The starting design was a 121-residue nanobody (VHH) that sat against a bacterial DUF2218 domain-containing protein, mainly through its CDR2 and CDR3 loops. All structures and outcomes described here were computed, and none was measured in an experiment.

Target sequence: MMKSTTQIETVEGKRIAKRLLNHWKHKFEVEETEIYSKILMPTATVTLTAQQQHLEVIIENQQDDVERLEQVVIDHLNRMAQQEFAANWTHQE

Starting nanobody: QVQLQESGGGLVQPGSSLRLSCAASGFTLKDYLMAWVRQAPGKGPEWVSSIMIDIGMIWYATSVKGRFSISRDNPSKTLYLQMNSLRPEDSAVYYCARMIFKPRSLNFQYRGQGTQVTVSS

Computed backbone of the complex, before any changes:
């Protein structure tokens, strides 16, 4: 299990997370609360939590494709927001 | 209209390899989460592997990782499952499916008729 975390600078985190959920809900189960949005994949979960000036992204991954999934998530967030974010991932086992 | 047709099953000895094929028609493979699922007699269905072509992601059940390999051929609209180092517990009917992933249930939109794999000494 690898846990990857990044903070994306944006004041529109809630809207961006909602767009990502709507994009992926036809392929994966999603959970949405007042606090977070979560996407459930076969061996990973992606959790997005909107804050005032950041969107927190946490990926919990059971496979060894950590960097690939990180890139997939950032590429999709860039598309949902129509801008290119800088992502600095921190990792915890 | 949507059709999935599996082939390539058979009776083999432990340690053997088989390659299963799934011919798809009526939809574009890259737009959907595709999976292999198997069902042994008297048991519920068990997820084996999934692929989502448009993002290049592949997933395997722990029981088959390192032995099985999922792939596709876009021109022929065909999904494959390469099964190596087969064990008696791999014996099952194998289905190709288009699905929505849910962690505690299998939600098939469509599946084929299945192909029988029997691994026996």

Residues are numbered sequentially along each chain, not by an antibody scheme. The binder's Trp59 and Phe101 shared a largely nonpolar patch formed by target Phe28, Met41 and Pro42, and the Phe101 backbone hydrogen-bonded to the backbone of target Lys27 and Glu29. Binder Ile55 and Met57 lay against the target helix that carries Arg68, Leu69, Val72 and His76. Salt bridges joined binder Asp54 to target Lys27 and binder Lys65 to target Asp64. Each step edited the binder and was compared with the current lead, the best design up to that point.

Step 1 made the edit I58W in CDR2, where the isoleucine had a backbone hydrogen bond to target Gln63. The variant ranked about the same, and the starting design remained the current lead. Tryptophan kept that bond and added packing against target Arg68, but the extra contact apparently brought no net benefit.

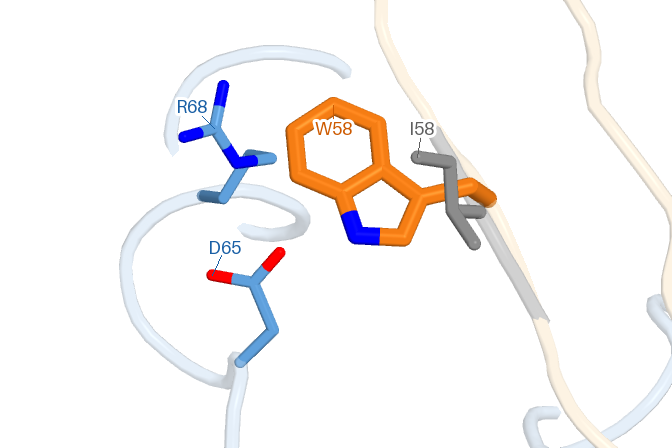
I58W near target Asp65 and Arg68, with the old side chain in gray, the new one in orange and target residues in blue. Each close-up shows one of several predicted models, with close polar atoms joined by dashes; the description keeps to bonds found in a majority of the models.

Step 2 combined M52Q and W59T. Binder Met52 had touched target Lys27 and Phe28, while Trp59 had covered target Phe28, Met41, Pro42 and Thr43. The ranking hardly moved, and the pair was not kept. Gln52 retained both neighbours, but Thr59 reached only Thr43. Binder Asp54 gained a hydrogen bond to target His76, and binder Ile55 met target Trp24 and Phe28, which may have offset the lost packing.

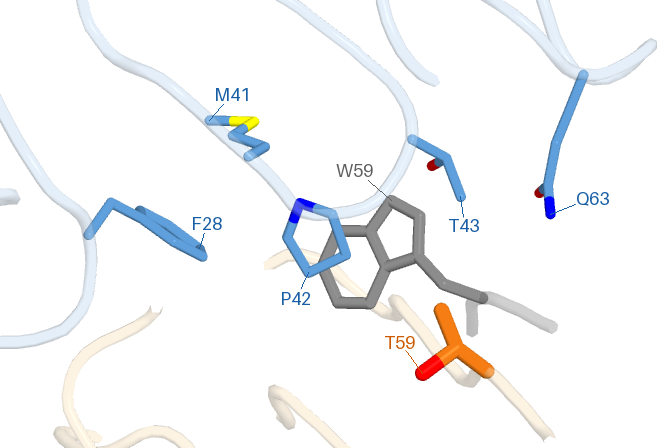
W59T with target Phe28, Met41, Pro42, Thr43 and Gln63.

In step 3, G56W replaced a CDR2 glycine that had a backbone hydrogen bond to target Arg68. The result was level with the current lead, which stayed in place. The tryptophan only grazed Arg68, while binder Lys102 gained contact with target Glu29. The position seemed to have room for a large ring but little use for it.

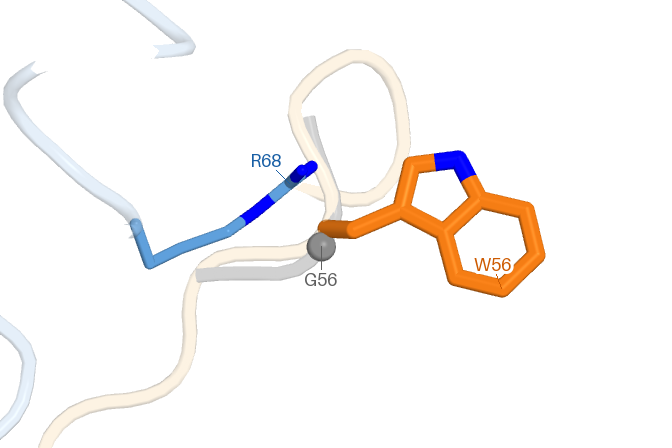
G56W beside target Arg68.

Step 4 introduced P103N in CDR3, where proline had rested on target Glu29 and Leu40. This design ranked worse. Asparagine made a backbone hydrogen bond to Glu29 in place of that packing. Binder Leu33 and Ile100 also came away from target Phe28, and binder Trp47 from target Pro42. Proline restricts backbone motion, so it may have held the loop in a shape that supported the wider interface.

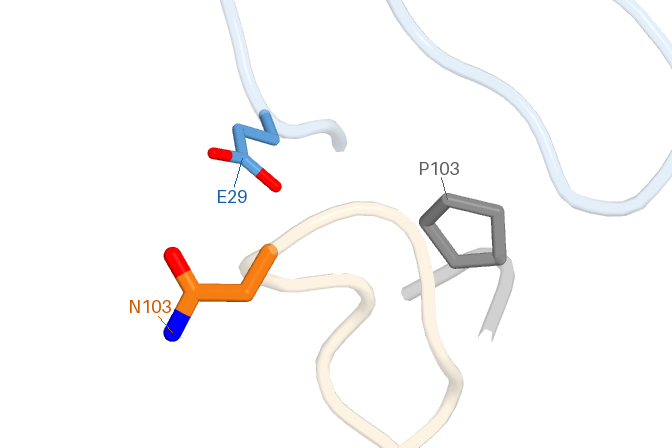
P103N near target Glu29, with the old binder laid onto the new pose.

Step 5 changed binder Trp59 alone, with W59K, removing the ring that spanned target Phe28, Met41, Pro42 and Thr43. The variant ranked far worse. It could not be placed reliably on the target, so its contacts were unknown. A flexible, charged lysine was probably a poor match for this mostly nonpolar surface.

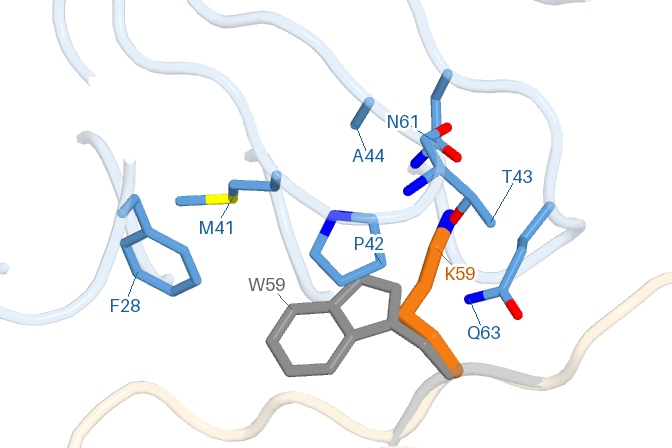
W59K laid onto the earlier design's pose, with target residues including Phe28, Met41, Pro42 and Thr43.

Step 6 took the same ring off the same patch with W59A. It too ranked far worse, and no dependable binding arrangement emerged. Alanine adds no charge, which suggested that losing the broad packing surface was itself costly. Threonine had been tolerated here alongside M52Q, however, so side-chain size could not be the whole explanation.

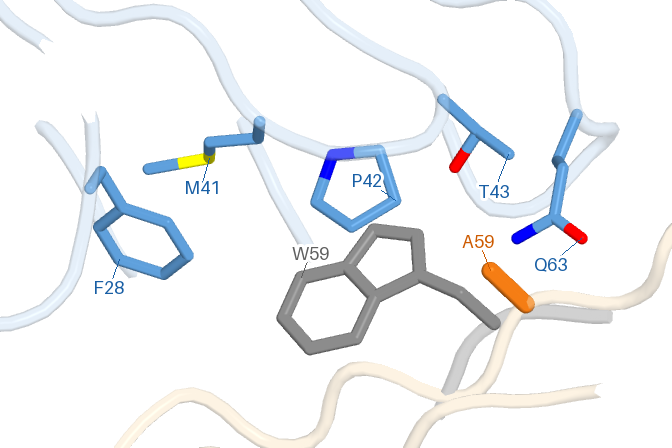
W59A with target Phe28, Met41, Pro42, Thr43 and Gln63.

Step 7 paired M57D with I100Y. The methionine had lain against target Arg68, Leu69 and Val72, and the CDR3 isoleucine against target Lys27 and Phe28. Together the edits ranked far worse, leaving the binder's position uncertain. A charge beside nonpolar helix residues and a bulkier ring beside the target loop were both plausible causes, but their effects could not be separated.

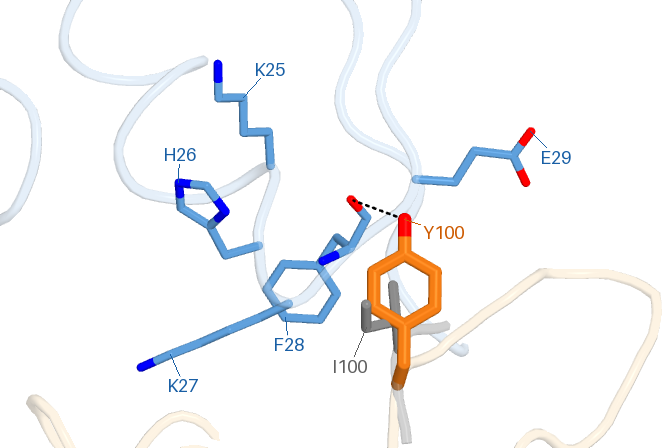
I100Y beside the target stretch from Lys25 to Glu29.

Step 8 altered CDR1 with D31G and L33A. The aspartate had only skimmed target Lys27, whereas the leucine had packed against target Phe28. A worse ranking followed. Binder Gly31 gained a backbone hydrogen bond to Lys27, but Ala33 no longer reached Phe28. Binder Phe101 also lost its backbone bond to target Lys27 and its packing with Phe28 and Leu40, suggesting that the pair had unsettled CDR3.

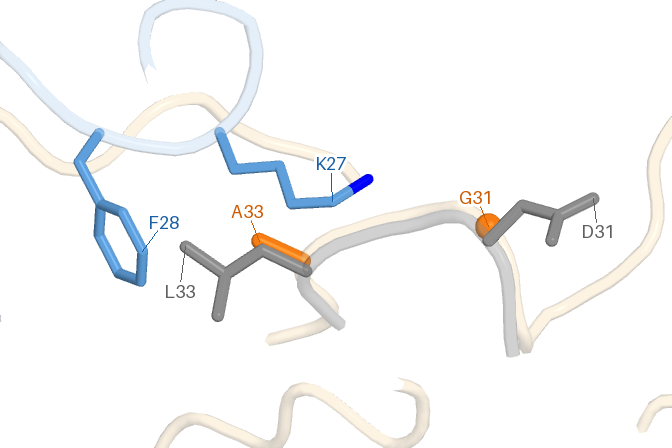
L33A and D31G with target Lys27 and Phe28.

In step 9, M57A shortened the side chain that had contacted target Arg68, Leu69 and Val72. The design ranked worse, and the starting sequence was still the current lead. Alanine made only marginal contact with Arg68. With no other contacts changing, the lost hydrophobic packing against the helix was the likely cause.

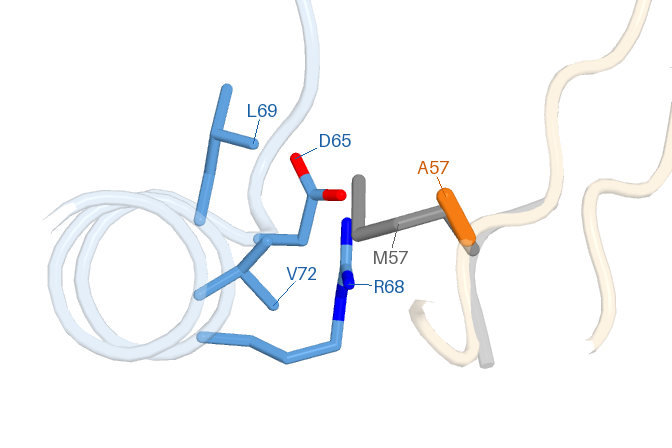
M57A with target Asp65, Arg68, Leu69 and Val72.

Step 10 applied G56P and P103G, at the glycine bonded to target Arg68 and the proline resting on target Glu29 and Leu40. This combination ranked worse. Binder Pro56 lost the bond and just brushed target Val72, while Gly103 traded its packing for a backbone hydrogen bond to Glu29. Binder Leu33, Ile100 and Phe101 all left target Phe28. The resemblance to step 4 fitted a structural role for Pro103, although G56P may have contributed.

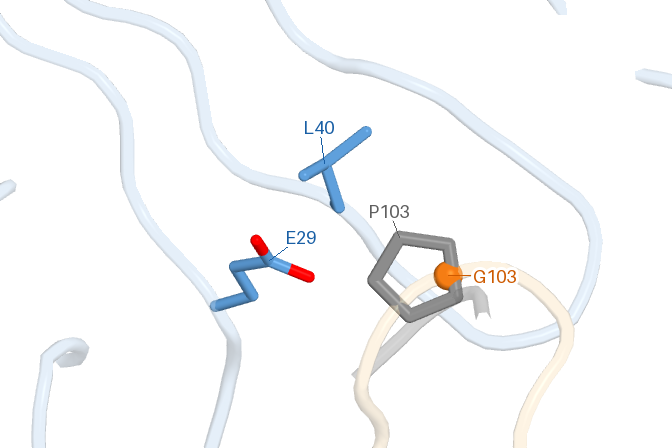
P103G with target Glu29 and Leu40.

Step 11 brought together M52D and I58T. The methionine had packed against target Lys27 and Phe28, and the isoleucine had a backbone hydrogen bond to target Gln63. The variant ranked better and became the current lead. Binder Asp52 formed a salt bridge with Lys27 as Asp54 gave up its own, and Thr58 scarcely met Gln63. Binder Asp31 gained a backbone hydrogen bond to target His26, and binder Lys102 reached target Glu29. Position 52 may have been the better place from which to pair with the lysine's charge, though neither edit was tested alone.

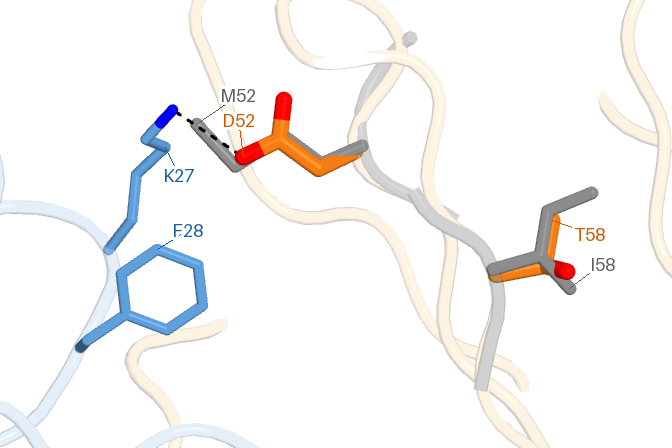
M52D and I58T with target Lys27 and Phe28.

Step 12 made M99Q in CDR3, at a methionine in only slight contact with target Lys27. The ranking was essentially unchanged, and the edit was dropped. Glutamine was equally peripheral, which probably explained the tolerance. Elsewhere, binder Ile55 gained packing with target Trp24 and Phe28 but lost a backbone hydrogen bond to target Arg68.

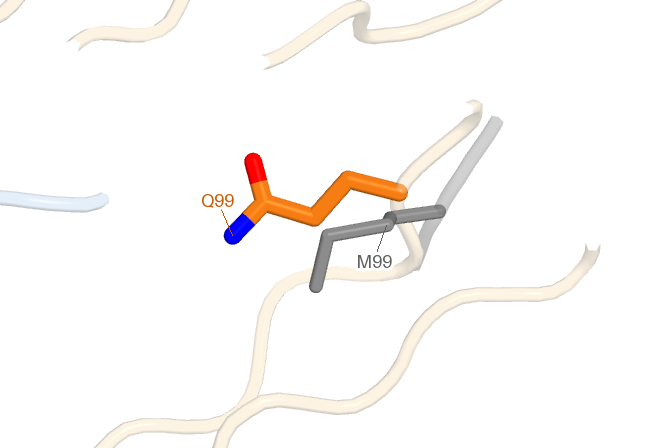
M99Q, with no target residue close enough to be drawn.

Step 13 introduced G56S, at a glycine that by now only brushed target Arg68. This ranked better, and the serine was carried forward. It touched Arg68 just as lightly, so the contacts did not explain the gain. An effect of a small polar residue on the shape of CDR2 was possible, whereas tryptophan had made no difference in the starting design.

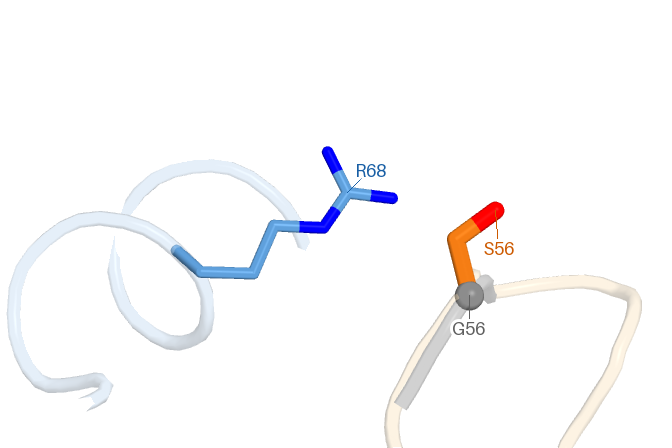
G56S beside target Arg68.

In step 14, D54L replaced an aspartate that now lay at the fringe of target Lys27 and His76. The variant ranked on a par with the current lead and was set aside. Leucine made only glancing contact with Lys27. With binder Asp52 supplying the salt bridge, the short acid at position 54 seemed to contribute little.

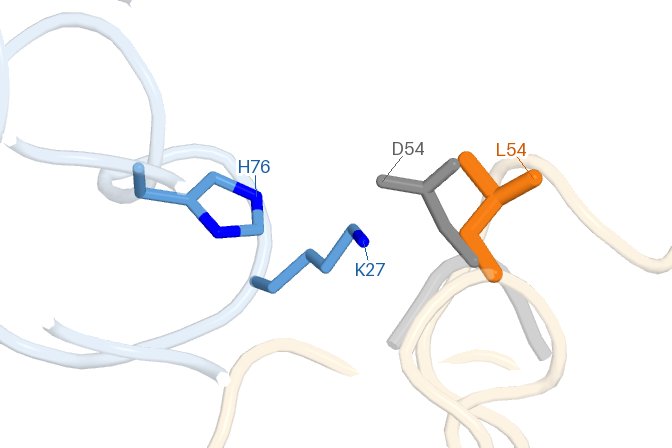
D54L with target Lys27 and His76.

Step 15 tested F101P. The phenylalanine had paired its backbone with target Lys27 and Glu29 and packed against target Leu40, Met41 and Pro42. The design ranked about the same and was not adopted. Proline, which has no backbone NH to donate, lost the pairing and lay instead on target His26, Lys27 and Phe28. New contacts, including binder Trp47 with target Thr43 and a salt bridge from binder Asp54 to Lys27, may have compensated.

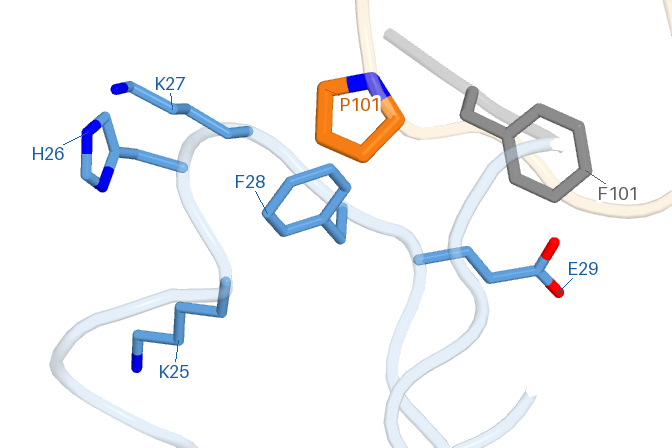
F101P beside target Lys25 to Glu29, with the old binder laid onto the new pose.

Step 16 combined D54E and F101W. The aspartate had hardly reached target Lys27 and His76, while the phenylalanine had its backbone pairing and its contacts with target Leu40, Met41 and Pro42. The pair ranked better and gave a new current lead. Binder Glu54 formed salt bridges with target Lys27 and Arg79 and hydrogen bonds with target His23 and His76. Binder Trp101 kept the old contacts, added target Phe28 and hydrogen-bonded to the Met41 backbone. Glutamate's extra reach and tryptophan's larger ring, with its NH donor, could each have helped, but their shares were unknown.

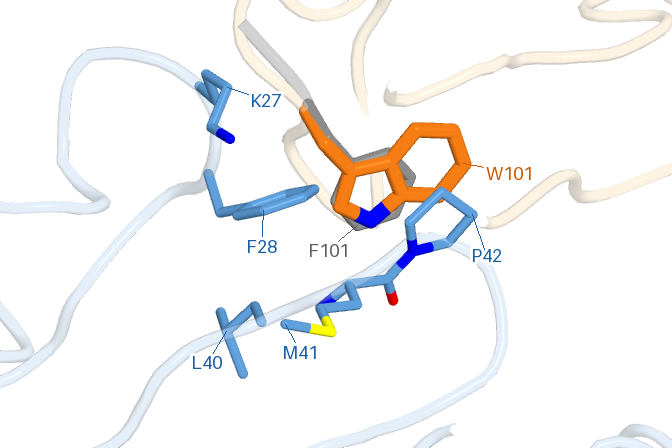
F101W with target Lys27, Phe28, Leu40, Met41 and Pro42.

Step 17 made D52E, lengthening the acid that packed against target Lys27 and formed a salt bridge with it. The edit ranked worse, so aspartate was retained. Glutamate kept both interactions and even added contact with target Phe28, leaving the decline unexplained by contacts. The longer chain may have been harder to accommodate.

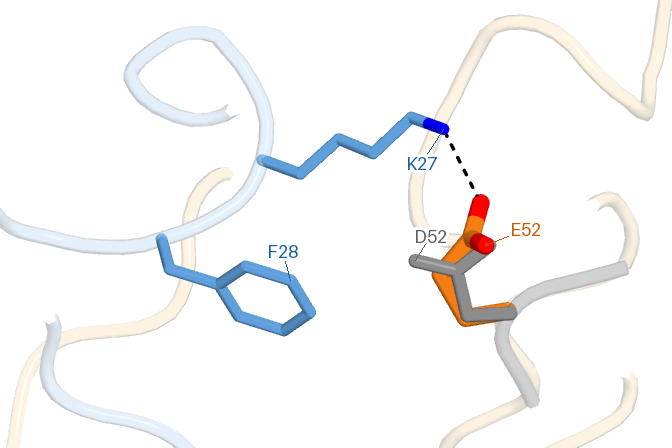
D52E with target Lys27 and Phe28.

Step 18 joined E54Q with W59M. The glutamate had engaged target His23, Lys27, His76 and Arg79, and the tryptophan had covered target Phe28, Met41, Pro42 and Thr43. The variant ranked far worse and was discarded. Neutral Gln54 kept only a faint contact with Lys27, while Met59 touched target Pro42, Thr43 and Gln63 but missed Phe28 and Met41. Either the lost polar network or the reduced nonpolar cover, or both, could have been responsible.

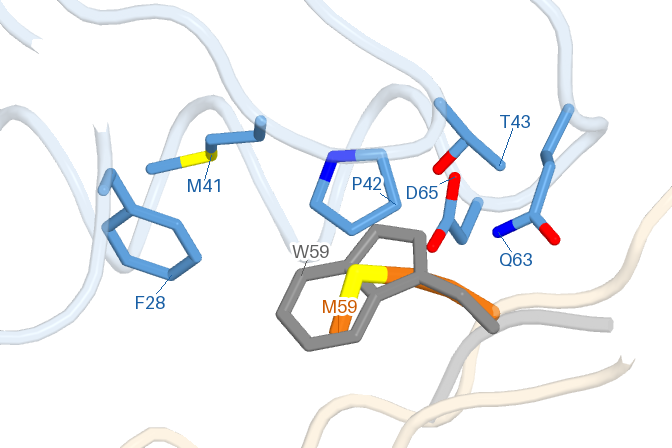
W59M with target Phe28, Met41, Pro42, Thr43, Gln63 and Asp65.

The best design overall was the one from step 16, carrying M52D, D54E, G56S, I58T and F101W. It ranked far better than the starting design, and its interface was predicted with confidence.

Final nanobody: QVQLQESGGGLVQPGSSLRLSCAASGFTLKDYLMAWVRQAPGKGPEWVSSIDIEISMTWYATSVKGRFSISRDNPSKTLYLQMNSLRPEDSAVYYCARMIWKPRSLNFQYRGQGTQVTVSS

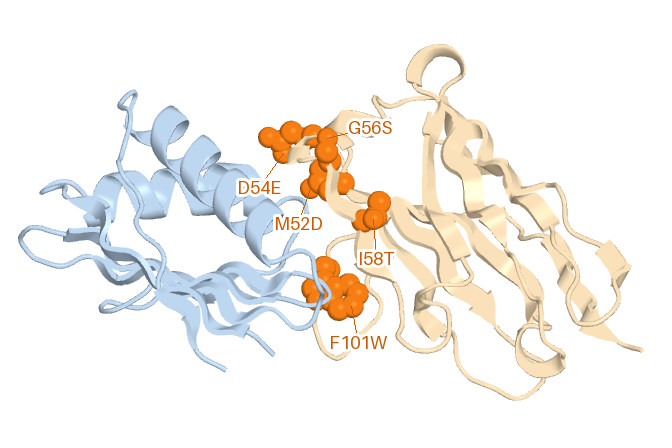
The whole final complex, with the target in pale blue, the binder in pale orange and side chains that differ from the start as orange spheres.

The predictions favored a binder that met this target's basic residues with acids and covered its nonpolar patch with aromatic rings. For the acids, length appeared to matter as well as charge: aspartate at binder position 52 paired with target Lys27, while glutamate at 54 reached target His23, Lys27, His76 and Arg79. Tryptophans at binder positions 59 and 101 covered the surface around target Phe28, Met41 and Pro42. Supporting them were a long hydrophobic side chain at 57 against the target helix, proline at 103 and, for unclear reasons, serine at 56. Binder positions 58 and 99 tolerated the changes tried.

The predictions disfavored lysine or alanine at binder position 59, alanine at 57, glutamate at 52 and replacement of Pro103. With less certainty, because those edits came in pairs, they also argued against shrinking binder Leu33, putting an acid at 57 or neutralizing Glu54.